The target is a bacterial DUF1330 domain-containing protein.

Target sequence: MSIVDPDKDRLPDILAGIPADTPIVMLNLLRFRAVAHYRKSGDADYDGREAYRRYSEVAFRKVEGVGGKLIWSGDALAGVIAPPDEHWDEVLLVRYPSIQAFAAMLADPEYREATRHRTAALEEARLVAMKQSP

Starting binder sequence: NEILEKIIDWLLETIIFLIIEIMKTRKAMKRTRAAGGGDDSPTMVKLQATLKLLQKKKKETKQAMRAVKEENARQN

A model of the two together, with the target as the first chain:
Amino acid sequence: MSIVDPDKDRLPDILAGIPADTPIVMLNLLRFRAVAHYRKSGDADYDGREAYRRYSEVAFRKVEGVGGKLIWSGDALAGVIAPPDEHWDEVLLVRYPSIQAFAAMLADPEYREATRHRTAALEEARLVAMKQSP
Amino acid sequence: NEILEKIIDWLLETIIFLIIEIMKTRKAMKRTRAAGGGDDSPTMVKLQATLKLLQKKKKETKQAMRAVKEENARQN
């Protein structure tokens, strides 16, 4: 089952359950579509990476606006321990000062409009909230 | 269904905003207790009332979103 966007029914409770008032890191696992695909207009004349770049232009401004920062990124080379048919293209680690900062970004109307590009870009994704281990 | 989808998104935004406000209110209560305020202090009474109102609004907004989502599904 392909998953690229949060479950709108579950997202509020997920956010509420993450400890408040402490820095978090969001682990992004991304697999890009060969052709970007928009819900309303269908297939674009560019690939998923280009769609993701369009999303990122808005998204990283909003990340910075809430005090967040891209702290690591890399191309995925291989799933060394993974199901045989699972692969990823890119990994990003984004730090936020708190879950409240991340939630404020999600609620921003300009950010939300830009997510149409993110949805169009991705074949599969994971987004995992983490805290630094002692 | 475009209109209903926008309403669902607006309701989700509202729920997320309310979660942020609840977190802020709980933080203020924790700071008030650390400064020596008890549950009967005027500041704590006001914060507790604010928390109750925010939780009620969140519940009502979640119910509204569920209802709009059900209507959107019927039209599809």

Every structure and binding outcome described here comes from computation, and none has been measured experimentally.

## Design 1: D9N/E13V

Following D9N/E13V, the binder is predicted to bind more weakly than the starting sequence, which remains our reference. On binder helix 1, D9 forms salt bridges with target K8 and R112, and E13 also pairs with R112. The substitutions remove that negative charge, but the variant has no reliable pose and their effects cannot be separated.

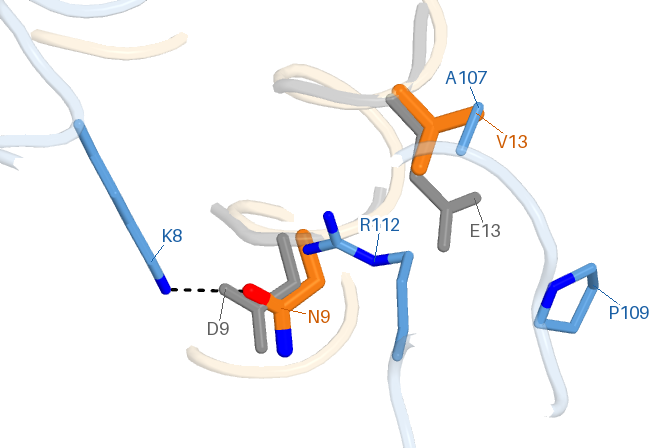
D9N/E13V near target K8 and R112, with old side chains in gray, new ones in orange and target residues in blue. Each close-up shows one of several predicted models, with close polar atoms joined by dashes; only those that persist from model to model count as bonds in the text.

## Design 2: I8Y/D9P

The I8Y/D9P variant is predicted to engage the target far less strongly than the reference. Binder I8 only grazes target K8, while binder D9 pairs with it. Proline removes the charge and may distort helix 1, though the bulky tyrosine could also contribute.

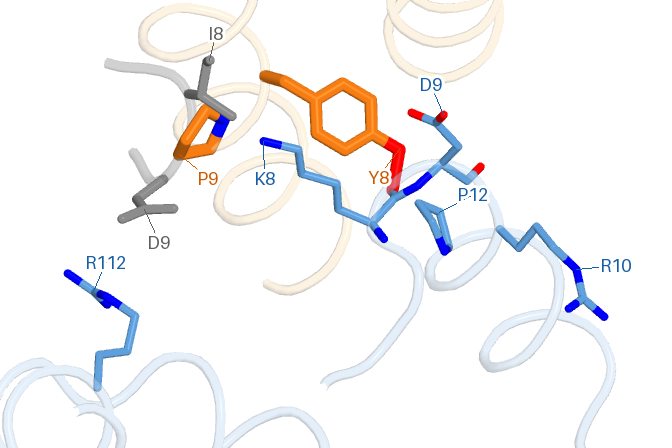
I8Y/D9P beside target K8, P12 and R112.

## Design 3: K27S/M65W

K27S/M65W likely leaves predicted binding neither tighter nor looser, so the reference stands. Binder S27 hydrogen-bonds to target D21, replacing the lysine's salt bridge. On helix 2, W65 lies against target K8, D9 and P12, where methionine made only glancing contact. Losses elsewhere may offset this: binder E2 and D9 lose their salt bridges to target K40 and R112, respectively, and binder I16 leaves target A103.

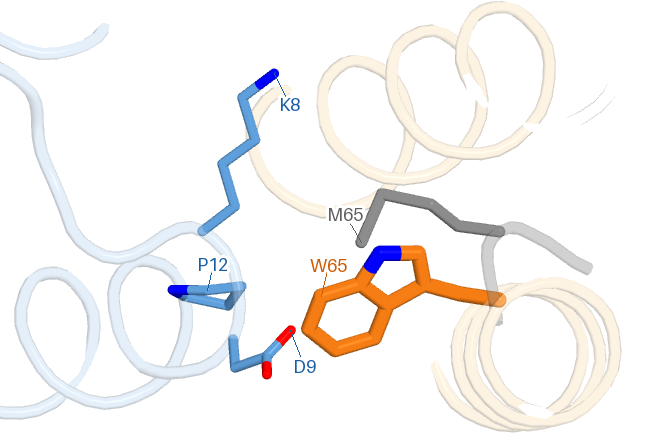
M65W beside target K8, D9 and P12.

## Design 4: K6E/R74K

Here the substitutions are K6E/R74K, and the result is modelled to bind about as tightly as the reference. Neither binder position, 6 on helix 1 or 74 on helix 2, keeps contact with the target before or after, which probably explains why even a charge reversal is tolerated. Neither is kept.

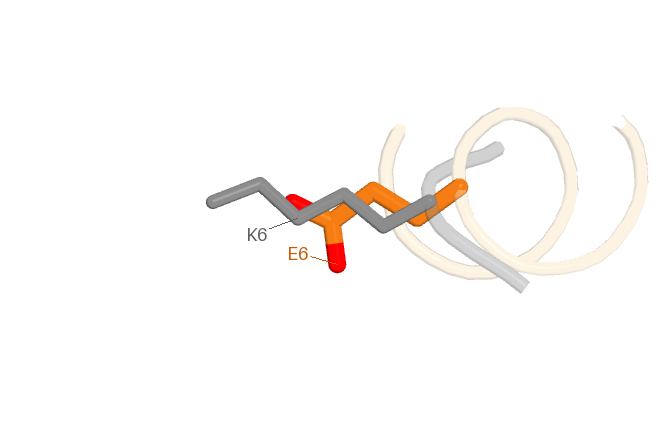
K6E, with no target residue near enough to draw.

## Design 5: E2Q/E5Q

After E2Q/E5Q, predicted binding is much weaker. Binder E2 pairs with target K40, whereas E5 has no stable partner. Glutamine keeps their size without their charge, so the start of helix 1 may lose attraction to nearby basic target residues. There is no dependable pose to confirm this.

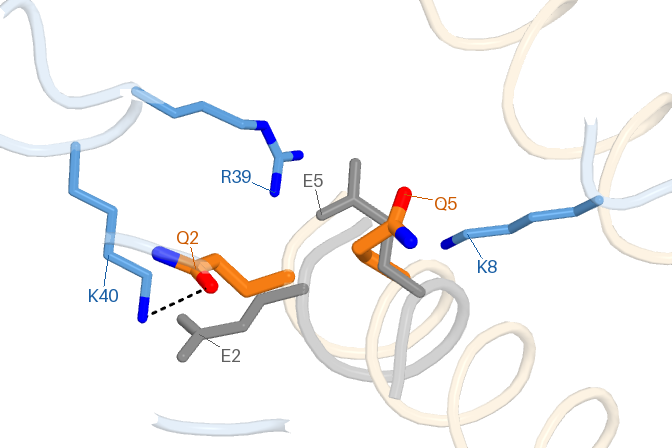
E2Q/E5Q with target K8, R39 and K40.

## Design 6: E2D/K27N

The E2D/K27N variant is expected to hold the target less strongly than the reference. Binder E2 and K27 form salt bridges with target K40 and D21, respectively, at opposite ends of the interface. The shorter replacements may meet these partners poorly, but their placement is uncertain.

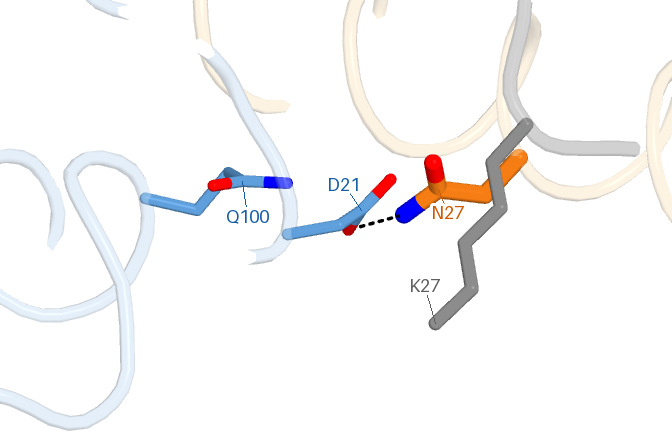
K27N near target D21 and Q100.

## Design 7: K27N/M65N

K27N/M65N makes for a much looser binder in the prediction. The lysine's pairing with target D21 is again removed, and binder M65, which brushes target K8 and D9, becomes small and polar. Asparagine is a poor helix former, so placing one in each helix may add to the cost.

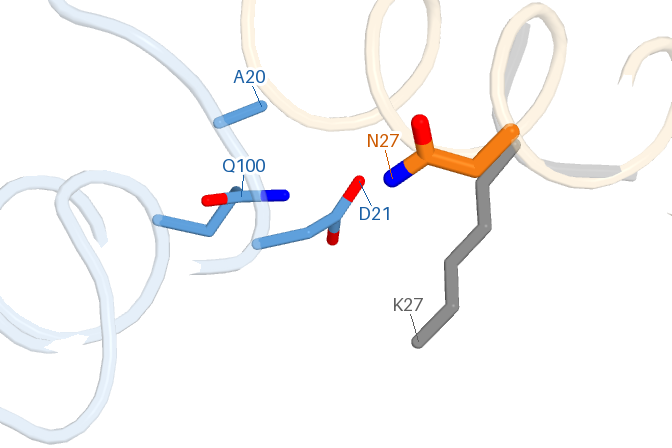
K27N with target A20, D21 and Q100, the variant overlaid on the earlier design's pose.

## Design 8: M23L/K62R

The next pair is M23L/K62R, and computed binding is far looser than the reference's. Binder M23 nestles among target A16, A20, I99 and Q100, while K62 on helix 2 pairs with target D13. Branched leucine may fit where flexible methionine sits only with difficulty, or arginine may disturb the pairing. Without a settled pose, either is possible.

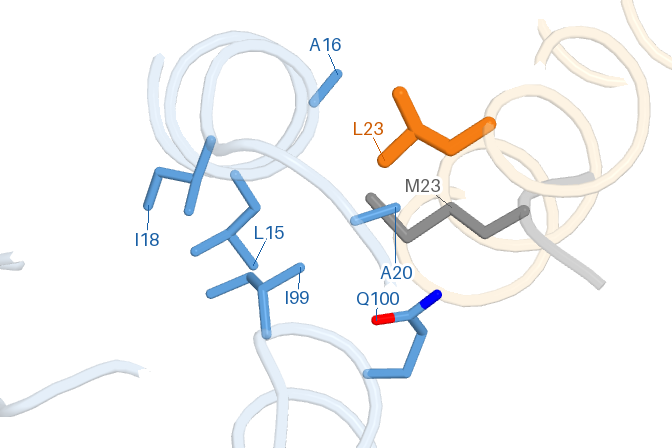
M23L among target A16, A20, I99 and Q100.

## Design 9: D9S/E13D

With D9S/E13D, the binder is predicted to bind much more weakly. Serine cannot reproduce the salt bridges from binder D9 to target K8 and R112, and position 13, also facing R112, keeps its charge on a shorter arm. No clear pose emerges, but suspicion grows that D9 matters.

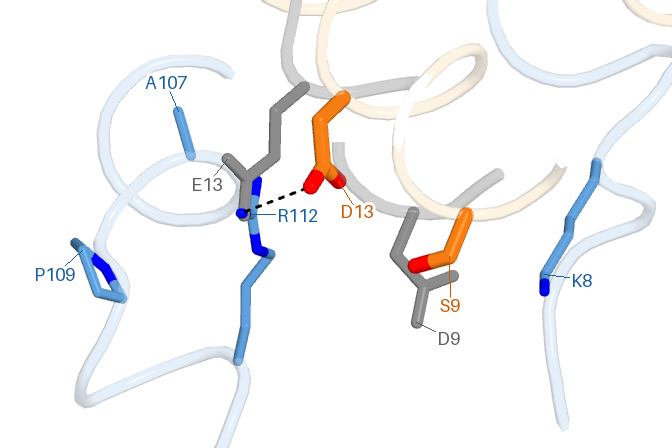
D9S/E13D facing target K8, A107 and R112.

## Design 10: D9Y/K27N

The D9Y/K27N variant engages the target far less strongly in the calculation. A large neutral ring replaces the binder acid that pairs with target K8 and R112, and the charge facing target D21 goes too. Either could hurt, and the complex is too uncertain to tell them apart.

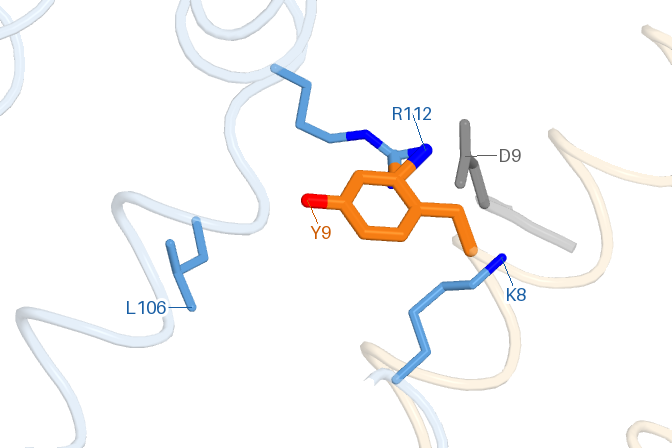
D9Y near target K8, L106 and R112.

## Design 11: K27S/K58L

K27S/K58L leaves expected affinity about where it was, and the reference is unchanged. Binder S27 again trades a salt bridge for a hydrogen bond to target D21, while position 58 on helix 2 has no lasting target contact as either residue. D21 therefore seems not to require a positive partner.

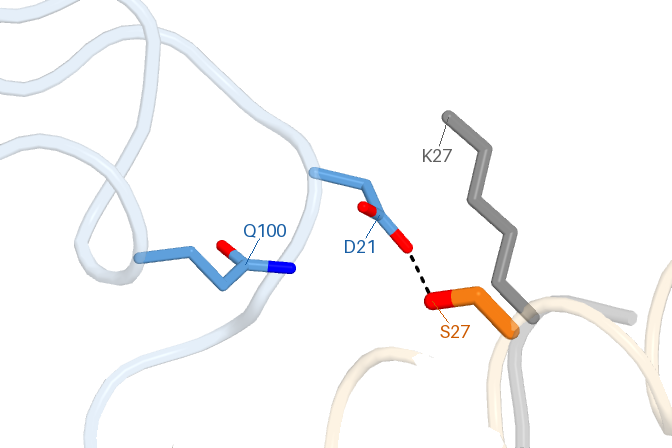
K27S beside target D21 and Q100.

## Design 12: E5D/M23R

This design carries E5D/M23R and is modelled as a far looser binder. Binder E5 has no persistent contact, whereas M23 occupies the largely nonpolar patch around target A16, A20 and I99. Burying arginine's charge there is a plausible penalty, although no trustworthy pose shows it and E5D may share the blame.

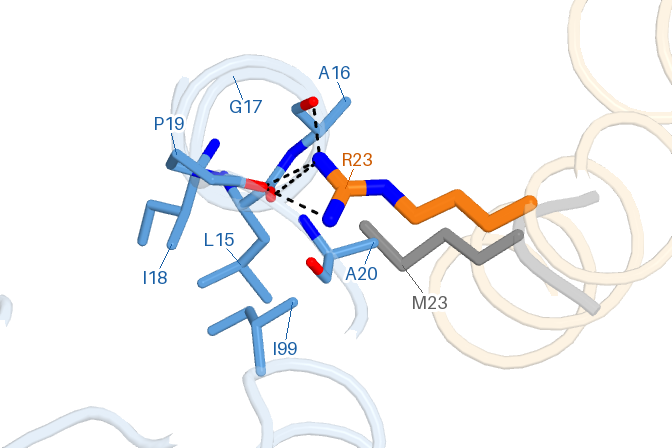
M23R among target L15, A16, A20 and I99.

## Design 13: E13A/K27S

Following E13A/K27S, the binder is predicted to bind more strongly, and it becomes the reference. Binder A13 still rests against target R112 without the salt bridge, and S27 hydrogen-bonds to target D21. Binder K69 loses its packing against target D9. K27S has appeared in neutral designs, which hints at a benefit from the small, helix-favoring alanine, but the contacts alone do not explain the gain.

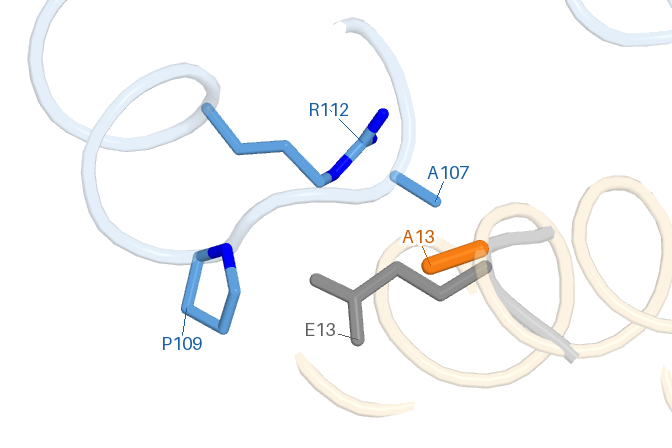
E13A beside target A107, P109 and R112.

## Design 14: W10D/M65F

The W10D/M65F variant is computed to engage the target far more strongly than the reference, and both substitutions are carried forward. Binder W10 had no stable contact, but D10 forms a salt bridge with target R112. On helix 2, F65 presses against target K8, which methionine only skimmed. An acid suits arginine, and a ring can cover lysine's aliphatic stem, so both may contribute.

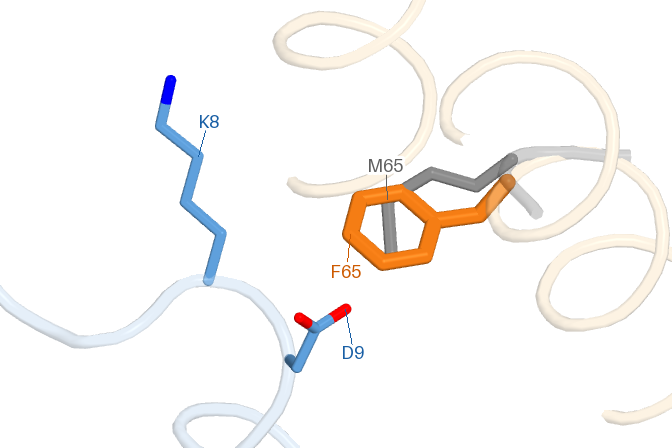
M65F next to target K8 and D9.

## Design 15: I20V/K24N

I20V/K24N is predicted to make the binder tighter, giving a new reference. On helix 1, V20 keeps isoleucine's contacts with target Q100 and A103 but gives up A104. Binder N24 lightly touches Q100, where lysine had no steady partner. Smaller side chains may let the helix settle more comfortably, though these modest contact changes offer no firm explanation.

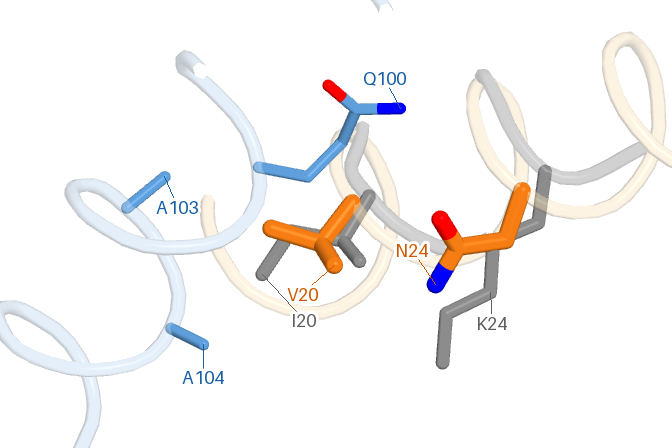
I20V/K24N opposite target Q100, A103 and A104.

## Design 16: M23I/N24F

The substitutions here are M23I/N24F, and the predicted result is a much looser binder. Beta-branched isoleucine may lack methionine's reach toward target A16, A20, I99 and Q100, while phenylalanine adds bulk where binder N24 just meets Q100. The variant cannot be placed reliably, so both explanations are tentative.

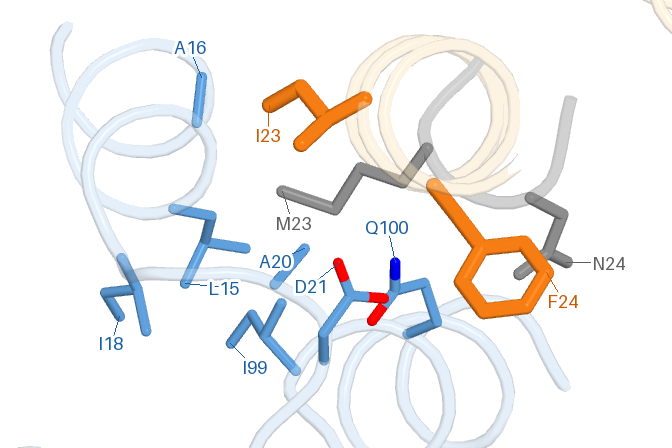
M23I/N24F near target A16, A20, I99 and Q100.

## Design 17: T14I/Q48N

After T14I/Q48N, modelled binding is about as strong as before, and neither substitution is retained. Binder positions 14 on helix 1 and 48 on helix 2 make no sustained target contact in either form, consistent with the lack of effect.

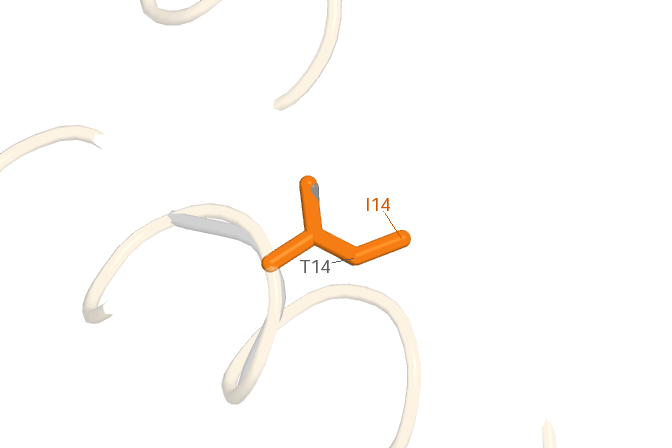
T14I, with no target residue close enough to show.

## Design 18: D10H/S27A

The D10H/S27A variant is expected to engage the target less strongly than the reference. Binder H10 only grazes target R112, where aspartate made a salt bridge, and A27 lacks the hydroxyl that bonded to target D21. Losing these polar interactions probably explains the decline, in unknown proportions.

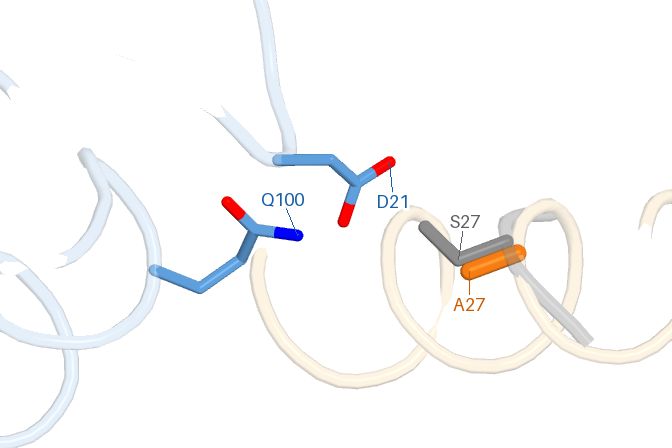
S27A near target D21 and Q100.

## Design 19: D9W/I16L

D9W/I16L makes the binder far looser by prediction. Binder W9 leans on target K8 but loses aspartate's salt bridge to it and the backbone hydrogen bond with R112. Binder L16 contacts target L106 instead of L15 and A103, and binder K69 regains packing against target D9. The new packing apparently cannot replace what is lost.

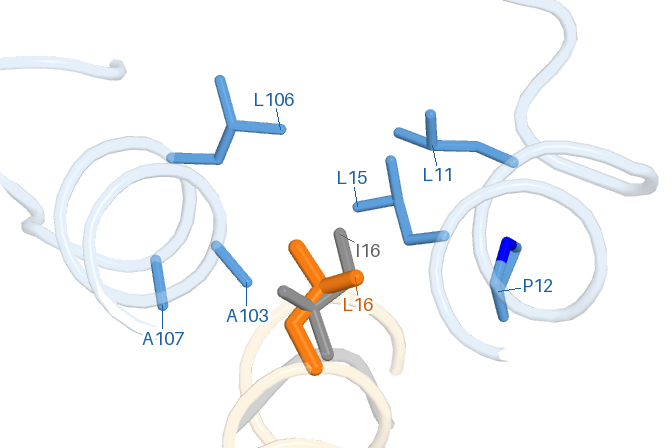
I16L among target L15, A103 and L106.

## What the target wants

The best design overall is design 15, which carries W10D/E13A/I20V/K24N/K27S/M65F. It is predicted to bind far more strongly than the starting binder, with a confidently modelled interface.

Final sequence: NEILEKIIDDLLATIIFLIVEIMNTRSAMKRTRAAGGGDDSPTMVKLQATLKLLQKKKKETKQAFRAVKEENARQN

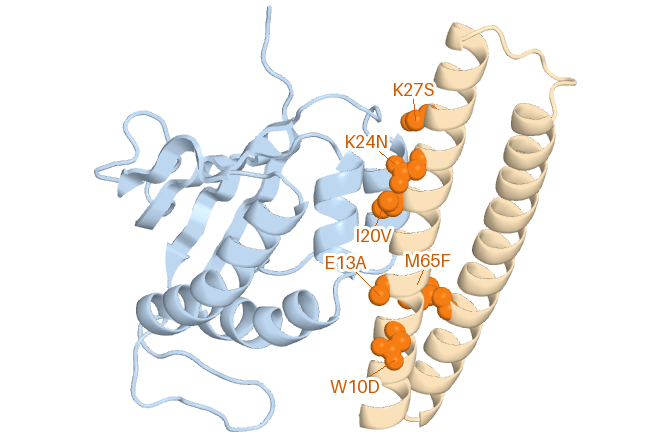
The final complex, with the target pale blue, the binder pale orange and side chains that differ from the start as orange spheres.

The predictions favor a nonpolar stripe along binder helix 1. L12, I15 and I19 gather around target P12, binder I16 meets target L15 and A103, and binder M23 reaches target A16, A20, I99 and Q100. Small residues suit binder position 13, against target A107 and R112, and position 20, against Q100 and A103.

Around this stripe, they favor complementary polar groups. Binder acids E5, D9 and D10 pair with target R39, K8 and R112, respectively, and binder S27 hydrogen-bonds to target D21. Helix 2 supplies K62 and K69 for target D13 and D9, plus the aromatic F65 against target K8.

The predictions argue against replacing binder D9 or M23, putting asparagine at position 27, or neutralizing E2 and E5 together. Because substitutions always come in pairs, these preferences reflect patterns across designs and do not establish the effect of any single residue.